# Reading a nanobody interface on glutathione S-transferase

Our target was a glutathione S-transferase from Alphaproteobacteria, a member of an enzyme family known for attaching glutathione to reactive compounds. The site lay near its N-terminus, across several strands, their neighbouring loops and a helical stretch.

Target sequence: MTLKLYHCPRTRSIRVYWALEELGLDYEIEPVPFDRAWFRSPEWRALSPVGKVPVFFDGEERLIESVAVIHYLAEKYAEGKLARRPTDSDYGQFLQWLHFGEAGVGPYVTMLIAQTRLLPPEQRLEPMKQWAIAETKNCCAFIEQSLEGKQFILGDEFSLADISLGYALYLVKISGEAQNILGPRTQEYFARLAARPAWKKASAA

Starting nanobody: QVQLQESGGGLVQAGGSLRLSCAASGSISNVLQWGWYRQAPGKQREFVAISVAKFTNYAGSVKGRFTISRDNAKNTVYLQMNSLEPEDTAVYYCNVRFAGVDYWGQGTQVTVSA

Computed backbone of the complex, before any changes:
């Protein structure tokens, strides 16, 4: 069965690309342009009814939601590599951090990107930008505190939770607000993640 | 390389039906994504239908009248065109997208007379 990722540069599909590389899986990449008109097109909507990336195929089975896809890949194809099992003592922390990247900090950093990069300037709202900065900073303060004494968010071992958070931190960097938002441990943490060959490959595309 | 051959075009009266076929050959065996596009004289090539695995979508102007289907064993895609109208007159192209590359057939003419 062929694993295929529809990948758009700088988007959430990076999490899936990164996970495919870290898990050592074989896959194909279909490039997707970063183009709002394309995302609204009937062609793209056949693949992605909501008009979003990533879209992932395991053979003919379609999956969306970047965090769900990376968890699926680890469990189905890699015997739980980089994930945790219900019997592991840190299973709850794994689930929390895995989802925090997209459901916790994700909405705020997405708004920050909208207000700094994506929306036309006439549609941007300065109070909304400041709100997004403040909420992202609050979430990143929790990340900063949680990294004390650790190389990765769960401890000494890299996991899918780091892939989830790593993409969110990448967006903070792209926003131009990283020095305002990220504490020193979090900046060093992202540098460790960004040094990984799998990150370099997934983010360079 | 990937080679595409359309067939099934022709002349038909308004209200009639045609079925287009497109077979893929060469270095590809399990096409995930097929498309049909068309180009009328003096116009840009426009989207008609797409099949990605079991999922399909259509241009608004043909929805309900045209049906895309596939036979994976034959590496072939079909376009069933019903209730044809004169504005459906065009050269129809099949498309395969694979590894970031679009492959196109040479096209087949469909002419719908009033």
């Amino acid at each position: 069965m062929t694993l295929k990722l529809y990948h758009c540069p700088r988007t959430r599909s990076i999490r899936v690309y990164w996970a495919l590389e870290e898990l050592g899986l074989d896959y194909e990449i279909e490039p997707v342009p970063f183009d709002r008109a394309w995302f609204r097109s009937p062609e793209w909507r056949a693949l992605s009814p909501v008009g979003k990336v990533p879209v992932f195929f395991d053979g003919e089975e379609r999956l969306i939601e970047s965090v769900a896809v990376i968890h699926y890949l680890a469990e189905k194809y890699a015997e739980g590599k980089l994930a945790r099992r219900p019997t592991d003592s840190d299973y709850g922390q794994f689930l929390q951090w895995l989802h925090f990247g997209e459901a916790g900090v994700g909405p705020y950093v997405t708004m920050l990107i909208a207000q700094t990069r994506l929306l036309p300037p006439e549609q941007r709202l300065e109070p909304m930008k400041q709100w997004a900065i403040a909420e992202t900073k609050n979430c990143c303060a929790f990340i900063e505190q949680s990294l004390e004494g650790k190389q990765f968010i769960l401890g000494d071992e890299f996991s899918l939770a780091d892939i989830s958070l790593g993409y969110a931190l990448y967006l903070v960097k792209i926003s131009g607000e990283a020095q305002n938002i990220l504490g020193p441990r979090t900046q060093e943490y992202f540098a460790r993640l960004a040094a990984r060959p799998a990150w370099k490959k997934a983010s360079a595309a | 390389q990937v080679q595409l051959q359309e067939s099934g075009g022709g002349l038909v009266q308004a209200g009639g039906s045609l079925r287009l076929s497109c077979a893929a050959s060469g270095s590809i065996s399990n096409v995930l994504q097929w498309g049909w596009y068309r180009q009328a004289p003096g116009k840009q090539r426009e989207f008609v239908a797409i099949s990605v695995a079991k999922f399909t979508n259509y241009a608004g102007s043909v929805k309900g009248r045209f049906t895309i289907s596939r036979d994976n064993a034959k590496n072939t895609v079909y376009l069933q065109m019903n209730s044809l109208e004169p504005e459906d007159t065009a050269v129809y192209y099949c498309n395969v997208r694979f590894a970031g590359v679009d492959y196109w057939g040479q096209g087949t003419q469909v002419t719908v007379s009033a």

Residues are numbered sequentially along each chain, not by an antibody scheme. All structures and binding effects here are model predictions, and experiments might tell a different story.

At the start, the nanobody's CDR1 and CDR2 gathered around the target's Phe57, while CDR3 ran alongside the target's Glu28 and Glu30. Framework residues reached the target's Pro42, Glu43 and Glu60. Each step mutated the best design so far and was compared with it.

## 1. Ser29Thr + Phe55Tyr

With Ser29Thr + Phe55Tyr, the modelled interaction stayed about the same. Position 29, in CDR1, had no lasting contact as either residue. In CDR2, Tyr55 lay against the target's Phe57 and Arg62 just as phenylalanine had, suggesting that the added hydroxyl was tolerated. We kept the starting design.

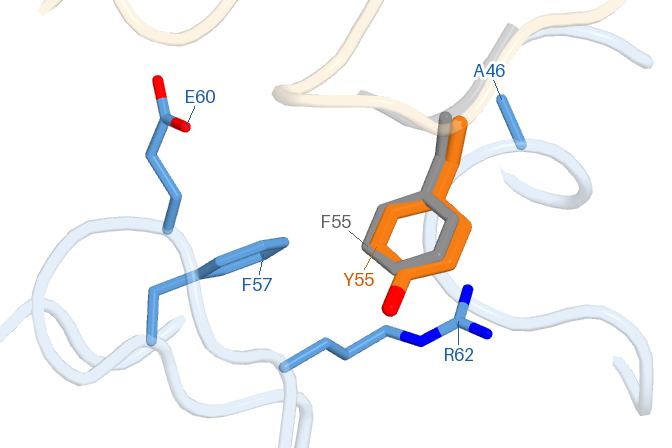
Phe55Tyr near the target's Phe57 and Arg62, with the old side chain gray, the new one orange and target residues blue. In every panel, a dashed line is a polar contact in that particular model; the text follows the consensus of the predictions, so the two can differ.

## 2. Phe55Ile

Phe55Ile weakened the modelled interaction. Isoleucine still touched the target's Phe57 and Arg62 and added Ala46, but the binder's Asn57 stopped resting against the target's Pro42. A flat ring probably suited these aromatic and guanidinium neighbours better than a branched chain did. Phe55 stayed.

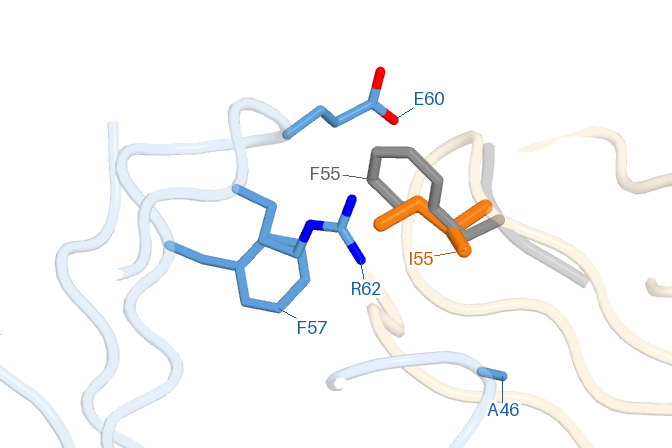
Phe55Ile with the target's Ala46, Phe57, Glu60 and Arg62.

## 3. Phe98Arg + Ala99Leu

The CDR3 pair Phe98Arg + Ala99Leu made binding more likely, by the model. Phe98 had simply leaned on the target's Glu28, whereas arginine formed a salt bridge with it. Leu99 kept the backbone hydrogen bond to the target's Glu30 and added side-chain contact with Glu28. Either mutation could have helped, and both were carried forward.

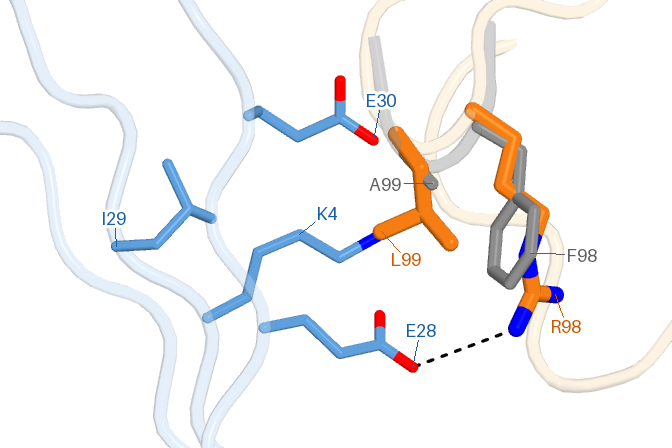
Phe98Arg + Ala99Leu beside the target's Lys4, Glu28 and Glu30.

## 4. Asn30Arg

After Asn30Arg, the modelled interaction was much weaker. Neither side chain at this CDR1 position held a steady contact with the target, so the contacts did not explain the loss. We retained Asn30.

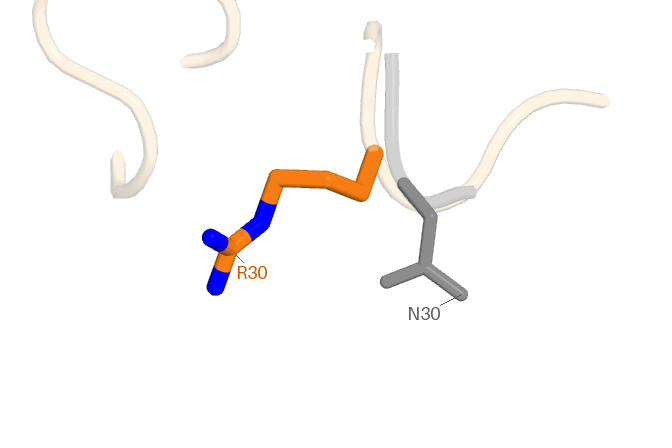
Asn30Arg, with the old binder laid onto the new pose and no target residue close enough to draw.

## 5. Leu99Gln

Leu99Gln strengthened the modelled interaction. The contacts were unchanged: this CDR3 residue still lay against the target's Glu28 and bonded to Glu30 through its backbone. A polar amide may have been more comfortable than leucine beside those acidic residues, though no new bond showed it. The design with Arg98 and Gln99 became the best design so far.

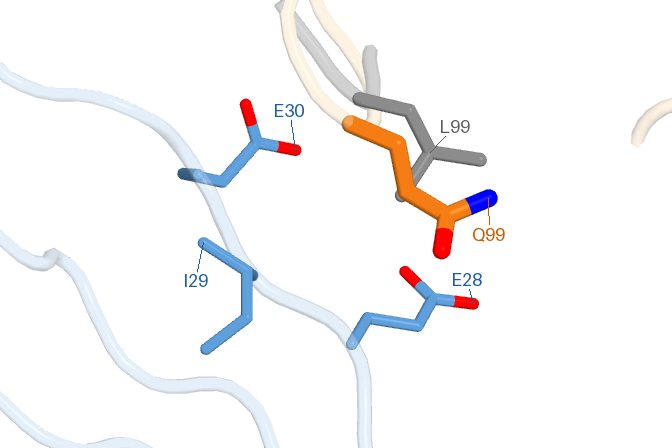
Leu99Gln alongside the target's Glu28, Ile29 and Glu30.

## 6. Ile50Leu

By the model, Ile50Leu left the nanobody less likely to bind. Both isomers at this CDR2 position touched the target's Glu43, but the binder's Tyr37 lost its hydrogen bond to that glutamate. Moving the branch point may have disturbed the local fit, so Ile50 remained.

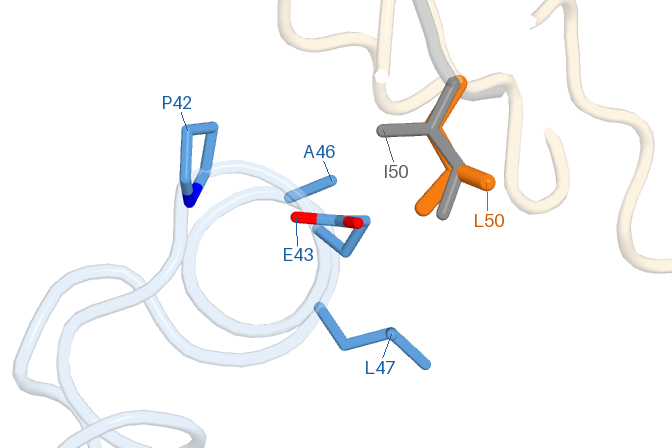
Ile50Leu near the target's Pro42, Glu43, Ala46 and Leu47.

## 7. Arg98Gly + Gly100Tyr

Arg98Gly + Gly100Tyr sharply weakened the modelled interaction, and the nanobody took a different pose. In CDR3, Arg98 had paired with the target's Glu28, despite the like charge of Lys4 nearby, and Gly100 had bonded through its backbone to Glu30. Now Gly98 made a backbone hydrogen bond to the target's Arg10, and Tyr100 met Tyr170, Lys173 and Ile174. Losing the charge, adding bulk, or both may have dislodged the loop. Neither mutation was kept.

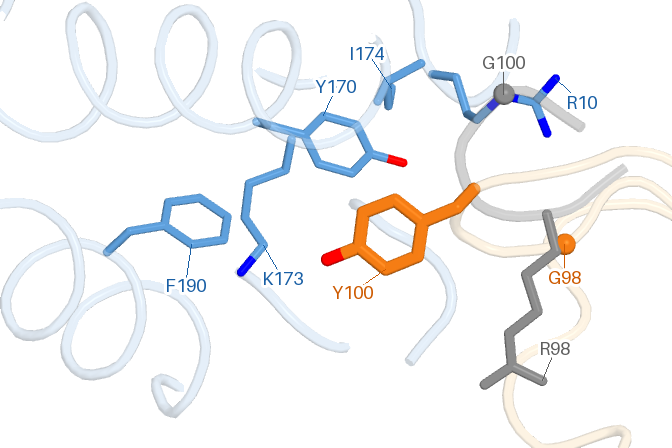
Arg98Gly + Gly100Tyr near the target's Arg10, Tyr170, Lys173 and Ile174, with the old binder laid onto the new pose.

## 8. Arg98Leu

The modelled interaction grew weaker with Arg98Leu. The salt bridge to the target's Glu28 disappeared, and leucine only grazed Glu30. This single mutation suggested that the bridge was worth more than any repulsion from the target's Lys4. We stayed with arginine.

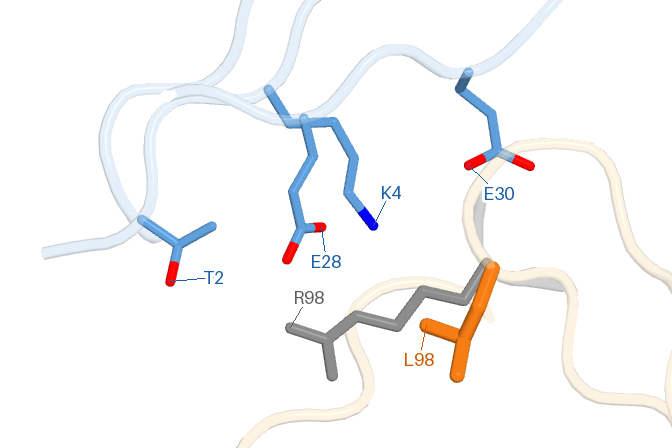
Arg98Leu among the target's Thr2, Lys4, Glu28 and Glu30.

## 9. Ile50Ala + Val52Pro

Ile50Ala + Val52Pro made the nanobody far less likely to bind, by the model, which could not place it reliably. In CDR2, Ile50 had rested against the target's Glu43, and Val52 against Leu47 and Phe57. Alanine removes bulk and proline constrains the backbone, but their effects could not be separated. Both were dropped.

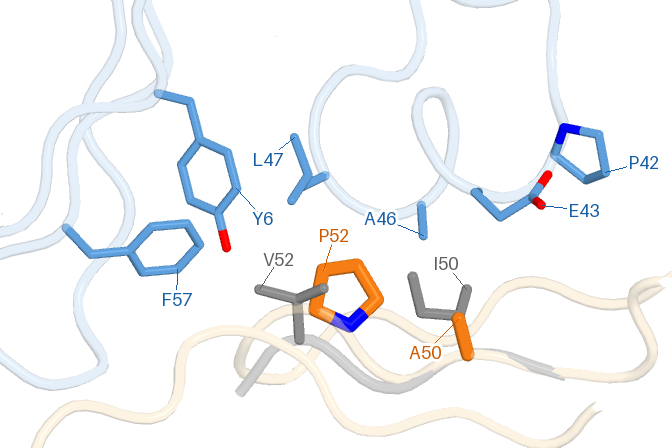
Ile50Ala + Val52Pro laid onto the earlier design's pose, near the target's Glu43, Leu47 and Phe57.

## 10. Leu32Arg + Val52Pro

For Leu32Arg + Val52Pro, predicted binding was also far less likely, again without a dependable pose. Leu32, in CDR1, had contacted the target's Lys4, Phe57 and Glu60, so arginine would have brought charge beside a lysine and a nonpolar ring. Proline at 52 was shared with the previous step, which made it a suspect, but it was never tested alone. We discarded the pair.

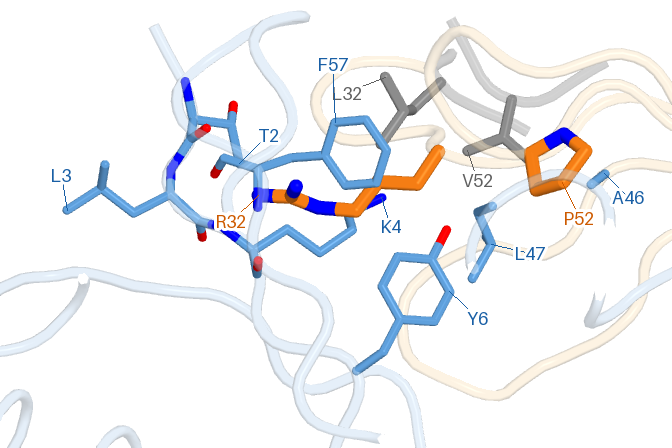
Leu32Arg + Val52Pro laid onto the earlier design's pose, near the target's Lys4, Leu47 and Phe57.

## 11. Leu32Gln + Arg97Lys

Leu32Gln + Arg97Lys produced a much weaker modelled interaction. Gln32 left the target's Phe57 and only brushed Lys4, Gly59 and Glu60. In CDR3, Arg97 had formed a salt bridge with the target's Glu30 and a hydrogen bond to the backbone of Pro31; lysine merely skimmed Glu30 and Trp38. The binder's Asn72 also lost its hydrogen bond to the target's Glu60. Both mutations preserved rough size but changed the chemistry, and either could have been costly. Neither went forward.

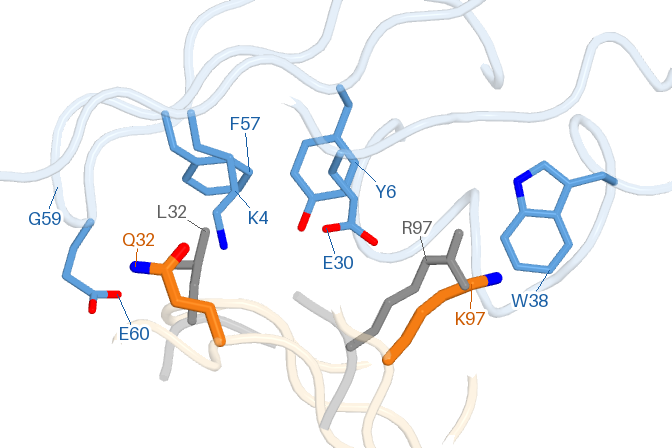
Leu32Gln + Arg97Lys with the target's Lys4, Glu30, Trp38, Phe57 and Glu60.

## 12. Ile50Phe + Ala53Arg

With Ile50Phe + Ala53Arg in CDR2, the modelled interaction weakened greatly. Phe50 kept contact with the target's Glu43 and added Ala46. Where Ala53 had just touched the target's Glu60, arginine formed a salt bridge, bonded to the Gly59 backbone and met Phe57. However, the binder's Leu32 and Val52 both came off that ring, and its Asn72 let go of the target's Glu60. The larger side chains apparently won contacts at their neighbours' expense, and we set them aside.

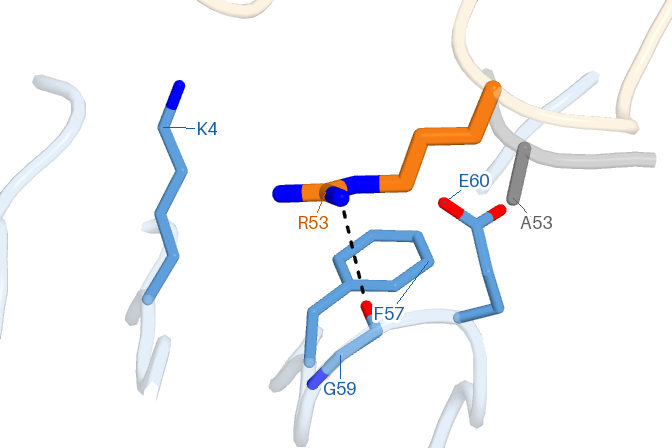
Ala53Arg near the target's Lys4, Phe57, Gly59 and Glu60.

## 13. Leu32Ala

Leu32Ala lowered the modelled likelihood of binding. Alanine hardly reached the target's Lys4 and gave up Phe57 and Glu60. The binder's Val31 and Ala53 picked up contacts, but its Asn72 lost the hydrogen bond to the target's Glu60. Leucine seemed to fill a space that a methyl group could not, so it stayed.

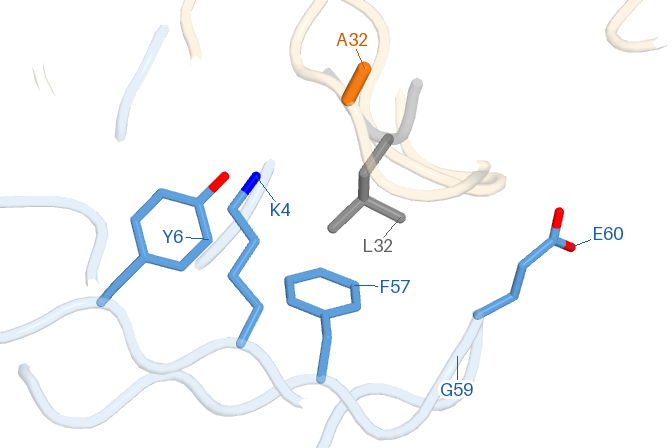
Leu32Ala with the target's Lys4, Tyr6, Phe57 and Glu60.

## 14. Arg98Glu

Reversing the charge with Arg98Glu gave a weaker modelled interaction. Glutamate formed a salt bridge with the target's Lys4, but now sat near the like charge of Glu28. The binder's Tyr37 also lost its hydrogen bond to the target's Glu43. With Glu28 and Glu30 both nearby, this patch probably preferred a positive partner. Arg98 was retained.

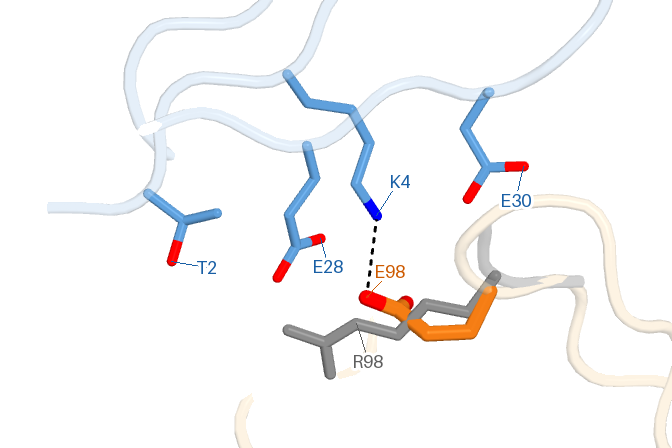
Arg98Glu near the target's Lys4, Glu28 and Glu30.

## 15. Phe55Glu + Asn57His

The nanobody was much less likely to bind, by the model, after Phe55Glu + Asn57His in CDR2. Glu55 gained a salt bridge to the target's Arg62 but lost contact with its Phe57. The binder's His57 still touched the target's Pro42 and Ala46, without asparagine's hydrogen bond to the Pro42 backbone. The new charge pair evidently did not offset these losses, and neither mutation was adopted.

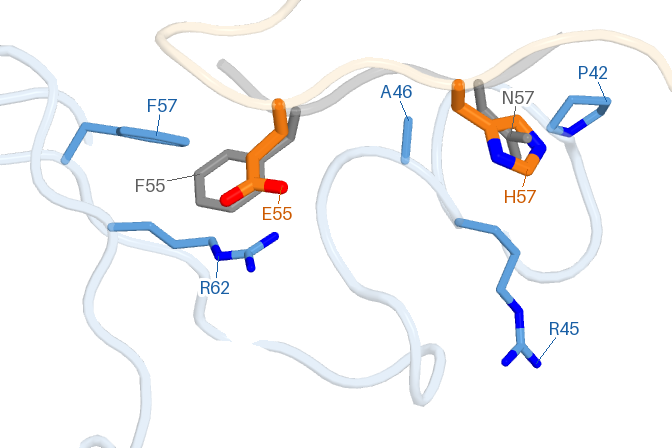
Phe55Glu + Asn57His with the target's Pro42, Ala46, Phe57 and Arg62.

## 16. Leu32Ile + Phe55Tyr

Leu32Ile + Phe55Tyr weakened the modelled interaction. Ile32 held the target's Lys4 and Phe57 but not Glu60, while Tyr55 kept phenylalanine's partners. The binder's Asn30 gained hydrogen bonds to the target's Thr2 and Lys4, but its Asn72 lost the one to Glu60. Since Tyr55 had seemed harmless in step 1, isoleucine was the likelier cause. We kept neither.

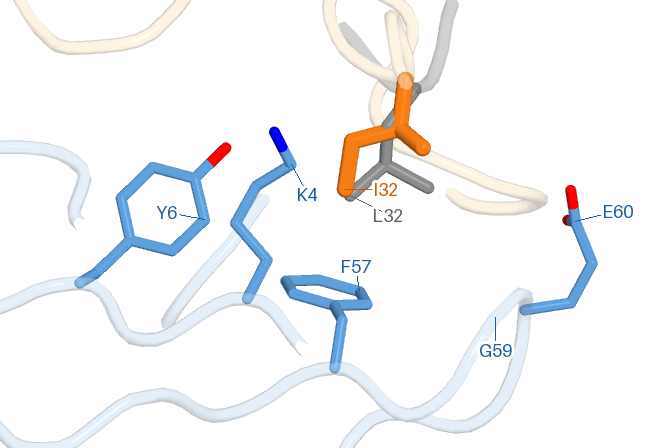
Leu32Ile beside the target's Lys4, Phe57, Gly59 and Glu60.

## 17. Asn57Arg

Asn57Arg left the modelled interaction far weaker. In CDR2, arginine still lay against the target's Pro42 and Ala46 and also reached Arg45, but the hydrogen bond to the Pro42 backbone was gone. That loss, which histidine had shared, and a positive charge near the target's Arg45 plausibly explained the result. The binder kept Asn57.

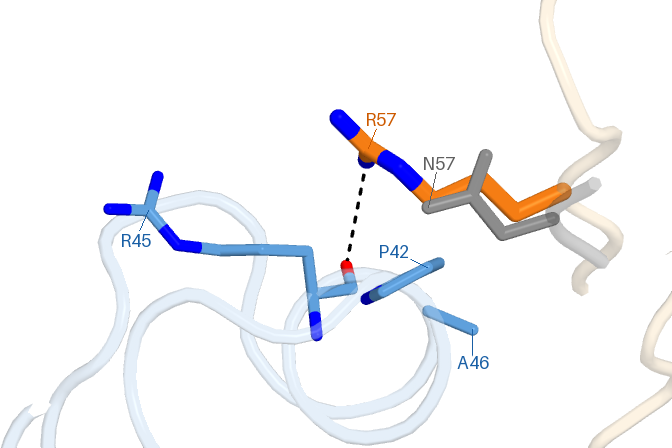
Asn57Arg with the target's Pro42, Arg45 and Ala46.

## What this target wants from a binder

The best design overall came from step 5 and differed from the start by Phe98Arg + Ala99Gln. By the model, it was far more likely to bind than the starting nanobody, and its interface was confidently predicted.

Final nanobody: QVQLQESGGGLVQAGGSLRLSCAASGSISNVLQWGWYRQAPGKQREFVAISVAKFTNYAGSVKGRFTISRDNAKNTVYLQMNSLEPEDTAVYYCNVRRQGVDYWGQGTQVTVSA

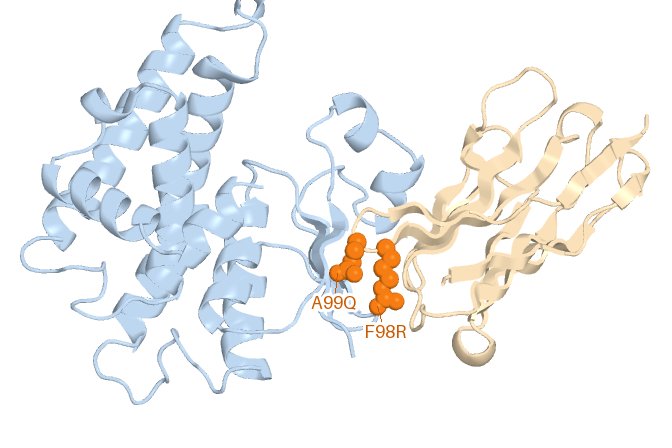
The final complex, with the target pale blue, the binder pale orange and side chains that differ from the start as orange spheres.

Along the target's Glu28 and Glu30, the predictions favor a positive, polar CDR3: Arg97 and Arg98 for salt bridges, glutamine over leucine at 99, and backbone hydrogen bonds from positions 99 and 100.

Around the target's Phe57, they favor closely fitting nonpolar side chains, with the binder's Leu32, Val52 and a small Ala53, plus an aromatic ring at 55. At the target's helix, they favor the binder's Ile50 beside Glu43 and its Asn57 bonded to the Pro42 backbone. The binder's Gln33, Tyr37 and Asn72 supplied hydrogen bonds to the target's Tyr6, Glu43 and Glu60, respectively, and its Phe47 covered Pro42 and Glu43, though none of these was mutated.

The predictions argue against arginine at binder positions 30 and 57, leucine or glutamate at 98, and shrinking or reshaping Leu32 and Ile50. Proline at 52 and a bulky residue at 100 also deserve caution, although each was tried only in combination. Above all, they favor preserving the existing fit, because a new salt bridge did not help when established contacts were lost alongside it.